# Fitting a minibinder to DNA polymerase III

A protein surface that mixes oily and charged side chains poses a chemical dilemma. Covering the oily groups is favorable, but covering their charged neighbors strips away water that something must replace. Our target, a sequence from Bifidobacterium DNA polymerase III, has such a site, with leucine, methionine and phenylalanine set among aspartates and arginines.

The target sequence: MDDTLLLWVDVETTGLDPSHGAILEIGMRWTDTRLDRLDGGFSTPVAYAGPVDGFIERMHGPNGLLAACARPGAPTSDEAARLARAYVASRLSDGVRVLAAGASVRFDRDWLDTRMPGVLSGVHHRSLDVSALDEVARMWAPLTWAARPERTTDHRVDSRLDDELRLAAYYRDAFRGGVAYVG

The starting design, a 65-residue minibinder: VTSLPDNWDLKAAANAVRSIDDPDALARMLAQFDPDDLDPYARGLYDFIKRQLPEFYARQRRARR

Here is the predicted structure of the unmutated complex.
């Protein structure tokens, strides 16, 4: 295998459709393929003071995100994109393949590509999606799936990235644990 | 009618919506759930998706032109 790094990504947003909303928070973490973190990571709320649907208010009001987005010092979308790009670019190099990783990570890639074009430039088109591992476990190893770690409910990027890494490590260990049945 | 899966969240909903380019198919998917049987988060997500349907139909009409 060529040198591979994982770029774990989570965004929190105002909605479902990247063409009609805003990114409220970005989180990113570099790991190797053993899931060891390579640095302290990157996260930031993104300046936003516009309207939100009542569902988004119930999700991001109590967790403090909407207030952080409305604060005068919050980075603009362009500033957040520049900071995110600098974080991504810090470990891009010839001969290193970078996979975007996360839960339902197509969502995050679509939002970043639409709202912050260029941030993911140089990241490989394939992704490591831990939600796919969940679906595989649910179908083919339901006892493994049933024992999976719980997720937080605060909907902030740092907590979501912790959940994603914990879940990936759980399934990695399950794969290494060998055959559950002897037959 | 069954409850939403435990792993449903905003991202899973967005991916399902993008996988269903037909608003009628999305509406039929929502109809499989009884909103009164959903927990508060799942109910909020159900209602949020349902409120998007008019815009999805409008996009479909524009795309067919």
């Amino acid at each position: 295998m060529d040198d591979t790094l994982l770029l774990w990504v989570d965004v929190e947003t105002t909605g479902l459709d990247p063409s009609h909303g805003a990114i409220l928070e970005i989180g990113m973490r570099w790991t190797d393929t053993r899931l060891d973190r390579l640095d302290g990571g990157f996260s930031t709320p993104v300046a936003y003071a516009g309207p939100v649907d009542g569902f988004i208010e119930r999700m991001h009001g109590p967790n403090g995100l909407l207030a952080a987005c409305a604060r005068p010092g919050a980075p603009t979308s362009d500033e957040a994109a520049r900071l995110a790009r600098a974080y991504v670019a810090s470990r891009l190099s010839d001969g290193v393949r970078v996979l975007a990783a996360g839960a339902s990570v197509r969502f995050d890639r679509d939002w970043l590509d639409t709202r912050m074009p260029g941030v993911l430039s140089g990241v490989h088109h394939r992704s490591l999606d831990v939600s796919a591992l969940d679906e595989v476990a649910r179908m083919w190893a339901p006892l493994t799936w049933a024992a999976r770690p719980e997720r937080t409910t605060d909907h902030r990027v740092d907590s979501r990235l912790d959940d994603e890494l914990r879940l990936a490590a759980y399934y990695r260990d399950a794969f290494r644990g060998g055959v559950a049945y002897v037959g | 009618v069954t409850s939403l899966p435990d792993n449903w969240d905003l991202k899973a909903a967005a991916n399902a919506v993008r996988s269903i380019d037909d608003p009628d198919a999305l509406a039929r998917m929502l109809a499989q759930f009884d909103p009164d049987d959903l927990d508060p988060y799942a109910r909020g997500l159900y209602d949020f998706i349902k409120r998007q349907l008019p815009e999805f139909y409008a996009r479909q009409r524009r795309a067919r032109r």

Every structure and outcome here is computed from a predicted interface, and none is measured. Each step makes one or more substitutions in the reference, meaning the best binder so far, and they carry forward only if the variant outranks it.

## Step 1: F48Y

Binder F48, in helix 3, rests against target G15, L16, D53, F55 and I56. Introduced into the binder, F48Y gives a predicted affinity that is severely compromised.

The variant cannot be placed reliably on the target. Tyrosine adds only a hydroxyl, so the likely problem is a polar group forced into a close-fitting, largely nonpolar spot.

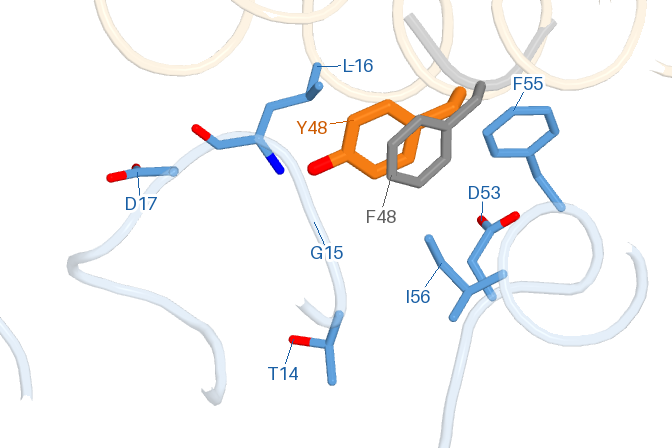
F48Y laid onto the reference pose, with the old side chain in gray, the new one in orange, and target residues including L16, D53, F55 and I56 in blue. In every panel, a dashed line is a polar contact in that particular model; the discussion ignores those that don't recur across predictions.

## Step 2: A13L and N15Y

In binder helix 1, A13 grazes target L16, while N15 lightly touches target S104, R106 and F107. If the binder is given A13L and N15Y, it is expected to bind the target far worse.

No dependable bound structure emerges. Both side chains grow, which suggests crowding, though either could be responsible.

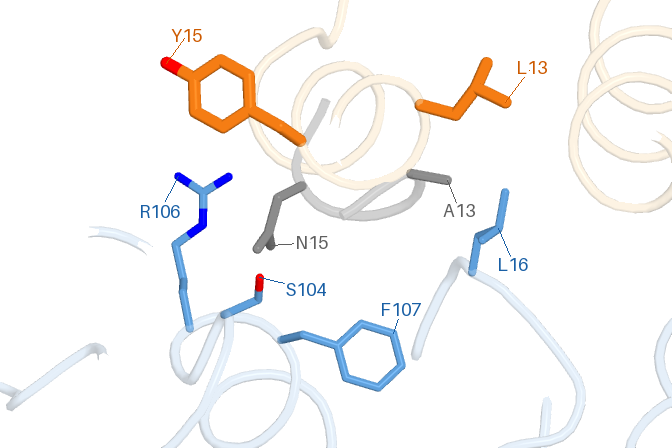
A13L and N15Y overlaid on the reference pose beside target L16, S104, R106 and F107.

## Step 3: N15D and R51Q

This pair changes the same lightly engaged N15 along with binder R51, which forms a salt bridge from helix 3 to target D53. Predicted binding strength for the N15D and R51Q variant seems lower than for the reference.

Its position on the target is uncertain. Glutamine cannot keep the salt bridge, and aspartate brings negative charge toward an acid-rich site, so both are plausible costs.

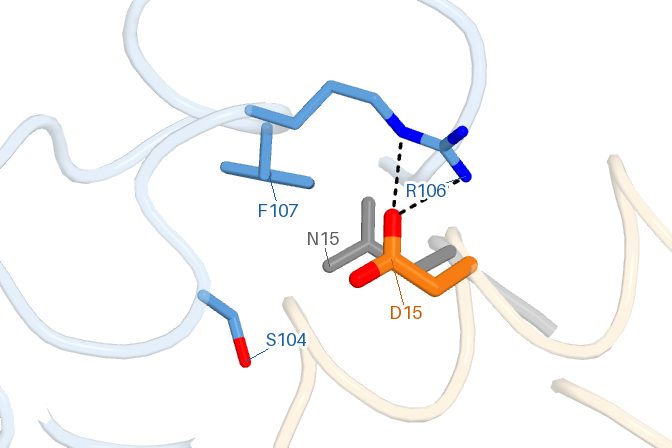
N15D with target S104, R106 and F107.

## Step 4: G44W and R51F

Binder G44, in helix 3, just reaches target F55 and R58, and binder R51 pairs with target D53. Together, G44W and R51F give a computed affinity that is greatly reduced.

The model offers no trustworthy contacts to inspect. Tryptophan may not fit where glycine sits, and phenylalanine gives up the charge needed for the salt bridge.

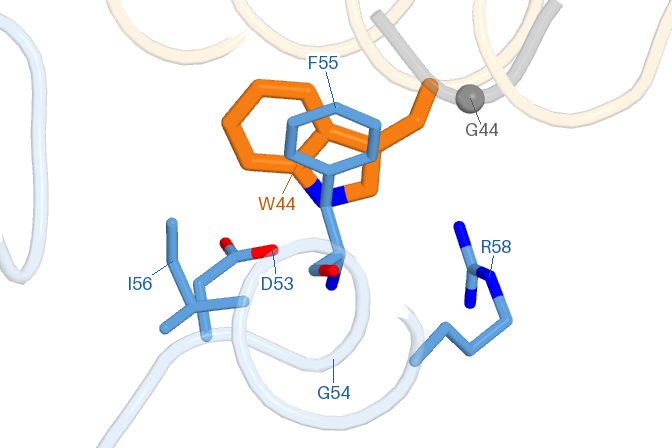
G44W superimposed on the reference pose near target D53, F55 and R58.

## Step 5: L45I

Binder L45, also in helix 3, leans on target F55. With L45I, the binder is predicted to bind the target worse.

The bound arrangement is unresolved. Isoleucine matches leucine in size but branches closer to the backbone, which may suit the helix or the neighboring ring less well.

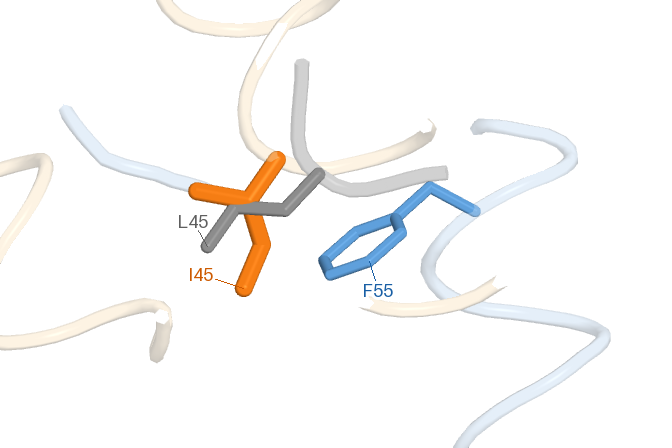
L45I beside target F55.

## Step 6: D9N, A14I and Y41R

Binder loop residue D9 forms salt bridges with target R151 and R160. In the binder's helices, A14 meets target L16 and F107, and Y41 lies against target F55, M59 and H155. Modelled binding for the D9N, A14I and Y41R variant seems far weaker than for the reference.

No convincing placement is found. A lost charge pairing, extra bulk and a missing aromatic ring could each contribute.

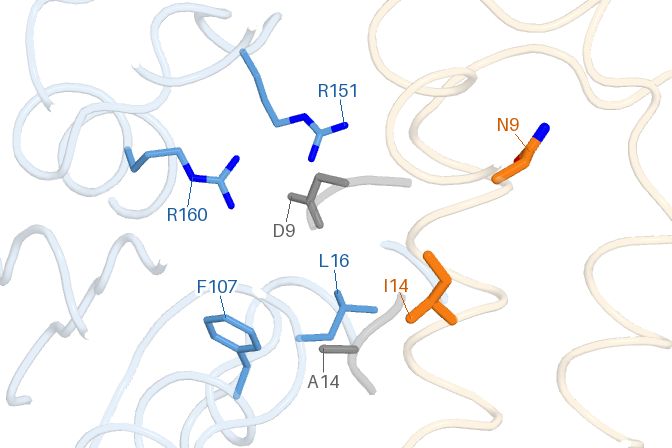
D9N and A14I laid onto the reference pose, with target L16, F107, R151 and R160.

## Step 7: L10F

Binder L10, at the start of helix 1, contacts target L16. Introducing L10F gives a predicted affinity that is greatly improved, and this variant becomes the reference.

The ring reaches target G15, L16, F55, I56, M59 and F107, apparently filling a hydrophobic hollow that leucine only borders. Nearby, binder N15 settles against target F107 and hydrogen bonds to its backbone, while binder K11 loses its packing against target S104.

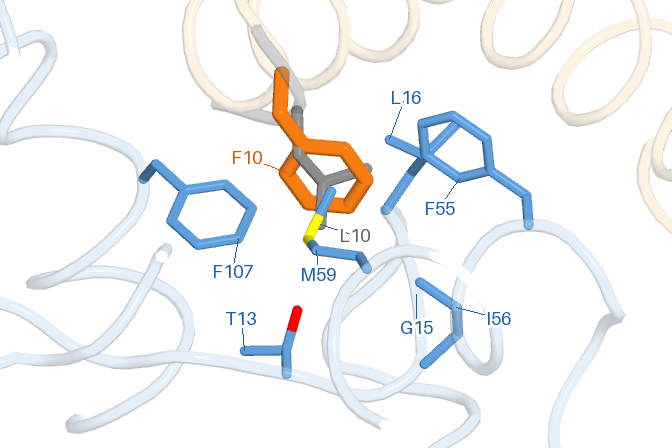
L10F among target G15, L16, F55, I56, M59 and F107.

## Step 8: W8F and Y57R

Neither binder W8, in the loop before helix 1, nor Y57, in helix 3, touches the target consistently. Given W8F and Y57R, the binder is predicted to bind less well.

The replacements make no lasting contact either, so the contacts do not explain the decline.

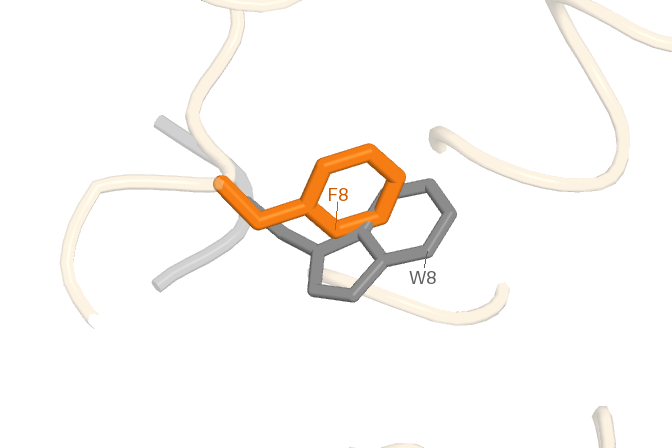
W8F, with no target residue close enough to draw.

## Step 9: K11R, R18Q and I49V

In helix 1, binder K11 forms salt bridges with target D10 and D108 and lies along target F107, while binder R18 pairs with target D110 and contacts target P18. Binder I49, in helix 3, brushes target L16. Computed binding strength with K11R, R18Q and I49V seems far lower than for the reference.

The variant finds no reliable orientation. Arginine keeps the charge at position 11, but its broad tip may fit poorly among the aspartates. The neutral glutamine or smaller valine could also matter.

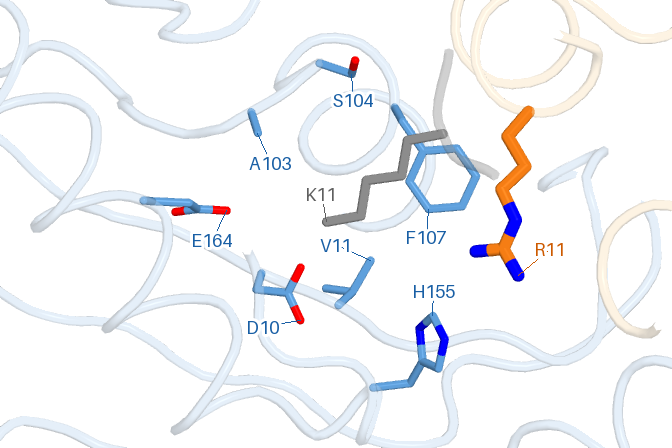
K11R overlaid on the reference pose near target D10, V11, F107 and E164.

## Step 10: F56L and Y57R

Binder F56 and Y57 sit late in helix 3, without persistent target contacts. F56L and Y57R give an expected affinity that is improved, and both join the reference.

Neither new side chain engages the target, but the binder shifts. Its L4 backbone hydrogen bonds to target R58, its D6 forms a salt bridge with that arginine, and its W8 meets target L16. Binder F10 meanwhile draws away from target G15, L16 and F55. The benefit is probably indirect, and since Y57R also appears in the unfavorable step 8, it is no guarantee of improvement.

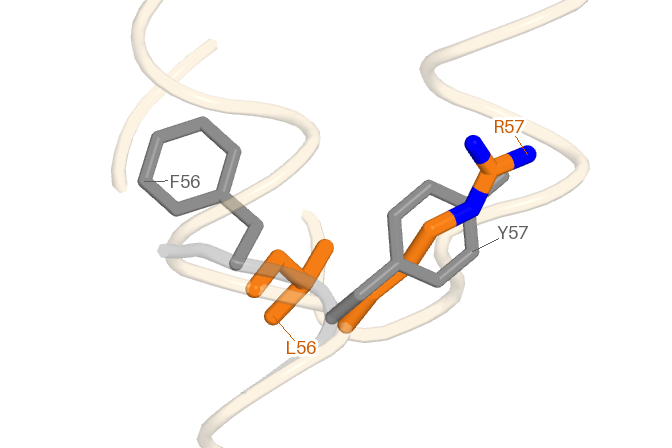
F56L and Y57R, with the old binder laid onto the new pose and no target residue near enough to draw.

## Step 11: Y41N

Binder Y41 now lies across target F55, R58 and M59. If the binder is given Y41N, it is expected to bind much worse.

Asparagine only skims those residues, and the hydrogen bond from binder L4 to target R58 disappears. New contacts elsewhere, such as binder W8 with target F55, do not compensate. This patch appears to need the broad surface of a ring.

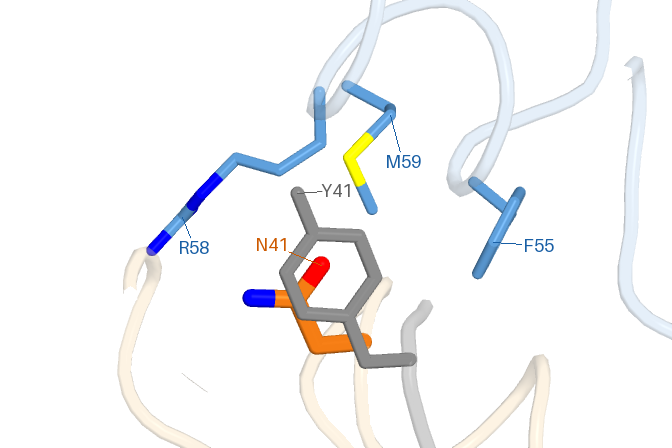
Y41N facing target F55, R58 and M59.

## Step 12: W8F, D24R and A27E

Binder W8 now touches target L16, whereas D24 and A27, in binder helix 2, have no regular target partner. Predicted binding strength with W8F, D24R and A27E seems higher than for the reference, so all three carry forward.

None of the new residues holds a target contact. Binder F10 regains target L16 and F55 while leaving target F107 and H155. Binder R18 meets target P18, and binder A14 parts from target L16. A subtle reseating may explain the gain, but no single substitution can claim it, and W8F is also part of the decline in step 8.

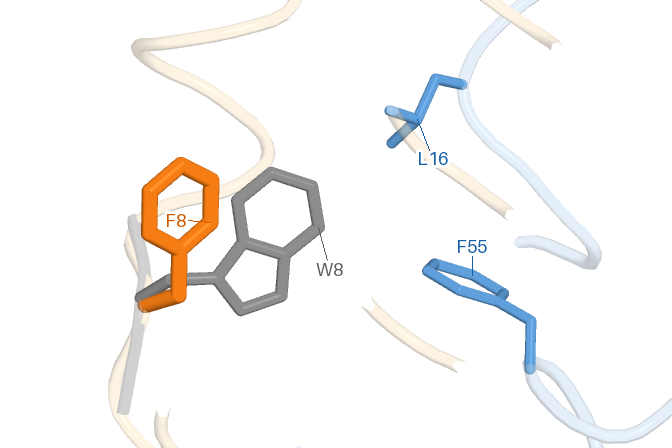
W8F with target L16 and F55.

## Step 13: Y41F, G44F and E55A

Along binder helix 3, Y41 covers target F55, R58 and M59, and G44 grazes target L16 and F55. Binder E55 has no stable target contact. Introduced together, Y41F, G44F and E55A give a modelled affinity that is sharply reduced.

Binder F41 keeps the same partners, and F44 presses against target G15, L16 and F55. However, binder R51 loses its salt bridge to target D17 and its contact with target H20. The added ring may wedge the helix out of position, although the other substitutions cannot be excluded.

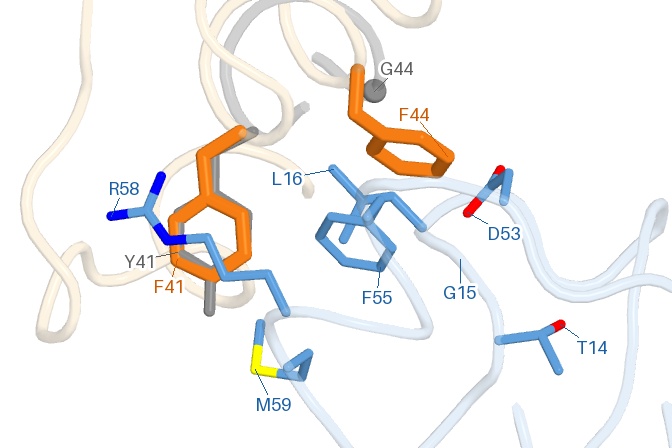
Y41F and G44F near target G15, L16, F55, R58 and M59.

## Step 14: F10Y and N15M

Binder F10 nestles among target L16, F55 and M59, and binder N15 hydrogen bonds to the target backbone at S104 and F107. With F10Y and N15M, the binder is predicted to bind far more weakly.

The tyrosine hydrogen bonds to target E12 and reaches target F107 and H155, but leaves target F55. Methionine stays against target R106 and F107 without the backbone bonds. Burying a hydroxyl, losing those bonds, or both may outweigh the new contacts.

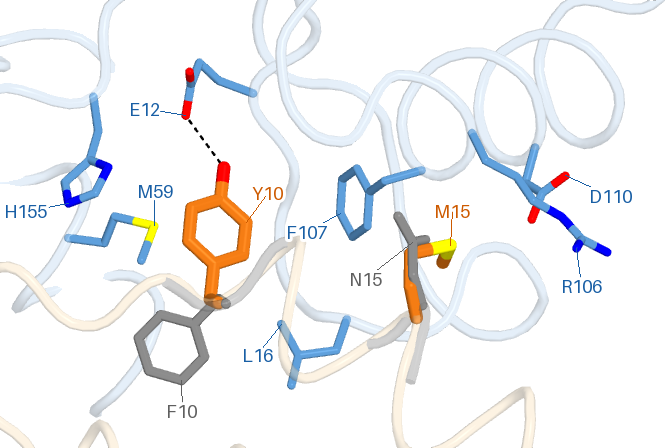
F10Y and N15M with target E12, L16, M59, R106, F107 and H155.

## Step 15: K11W and N15Y

Binder K11 pairs with target D10 and D108 and hydrogen bonds to the backbone of target V11, while binder N15 bonds to target S104 and F107. Computed binding for the K11W and N15Y variant seems far weaker than for the reference.

No credible complex results. Large rings probably cannot reproduce the charge pairing and close hydrogen bonding of these polar side chains.

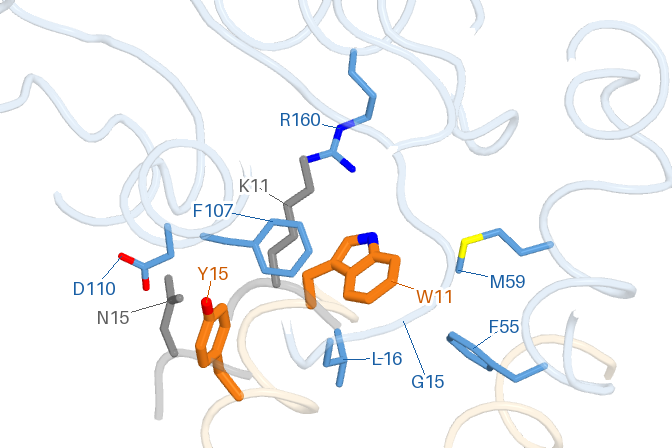
K11W and N15Y superimposed on the reference pose near target L16, F107, D110 and R160.

## Step 16: Y41N and G44F

Binder Y41 spans target F55, R58 and M59, and binder G44 sits at the edge of target L16 and F55. Y41N with G44F gives a predicted affinity that is heavily compromised.

Binder N41 hydrogen bonds to target R58, and F44 contacts target G15, L16 and F55. Yet target R58 loses its bonds to binder L4 and D39, and binder F10 leaves target M59. A ring at position 44 apparently cannot replace the one at 41.

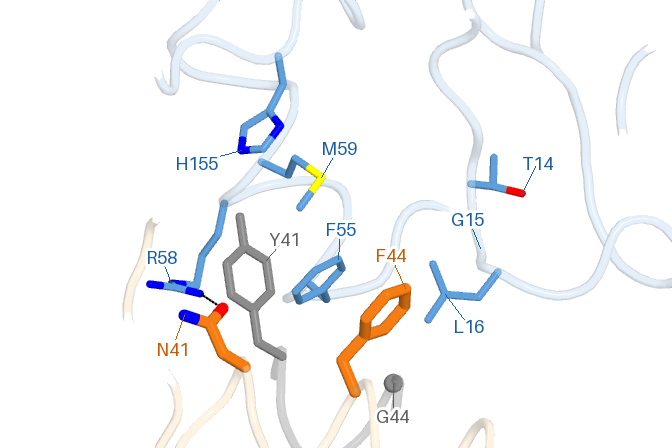
Y41N and G44F beside target G15, L16, F55, R58 and M59.

## What this target wants

The best design is the step 12 variant, which carries W8F, L10F, D24R, A27E, F56L and Y57R and is predicted to bind far better than the start.

Its sequence: VTSLPDNFDFKAAANAVRSIDDPRALERMLAQFDPDDLDPYARGLYDFIKRQLPELRARQRRARR

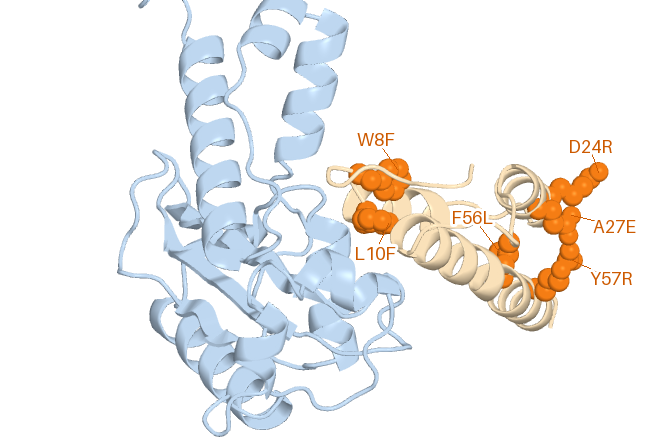
The final complex, with the target in pale blue, the binder in pale orange and side chains that differ from the start as orange spheres.

The predictions favor aromatic rings at binder positions 10, 41 and 48, covering the hydrophobic surface around target L16, F55 and M59. Single substitutions give the clearest evidence: phenylalanine outranks leucine at 10 and tyrosine at 48, tyrosine outranks asparagine at 41, and leucine outranks isoleucine at nearby 45.

Around those rings, the models favor closely matched polar groups. Binder K11 meets target D10 and D108, binder N15 bonds to the target backbone, binder D6 and D39 pair with target R58, and binder R51 pairs with target D17. Their individual importance is less certain, since none is changed alone.

The predictions argue against bulky residues at binder position 44, added hydroxyls at 48 and possibly 10, and large rings at 11 and 15. Changes away from the interface can go either way, so they are best judged by how the whole binder is predicted to sit.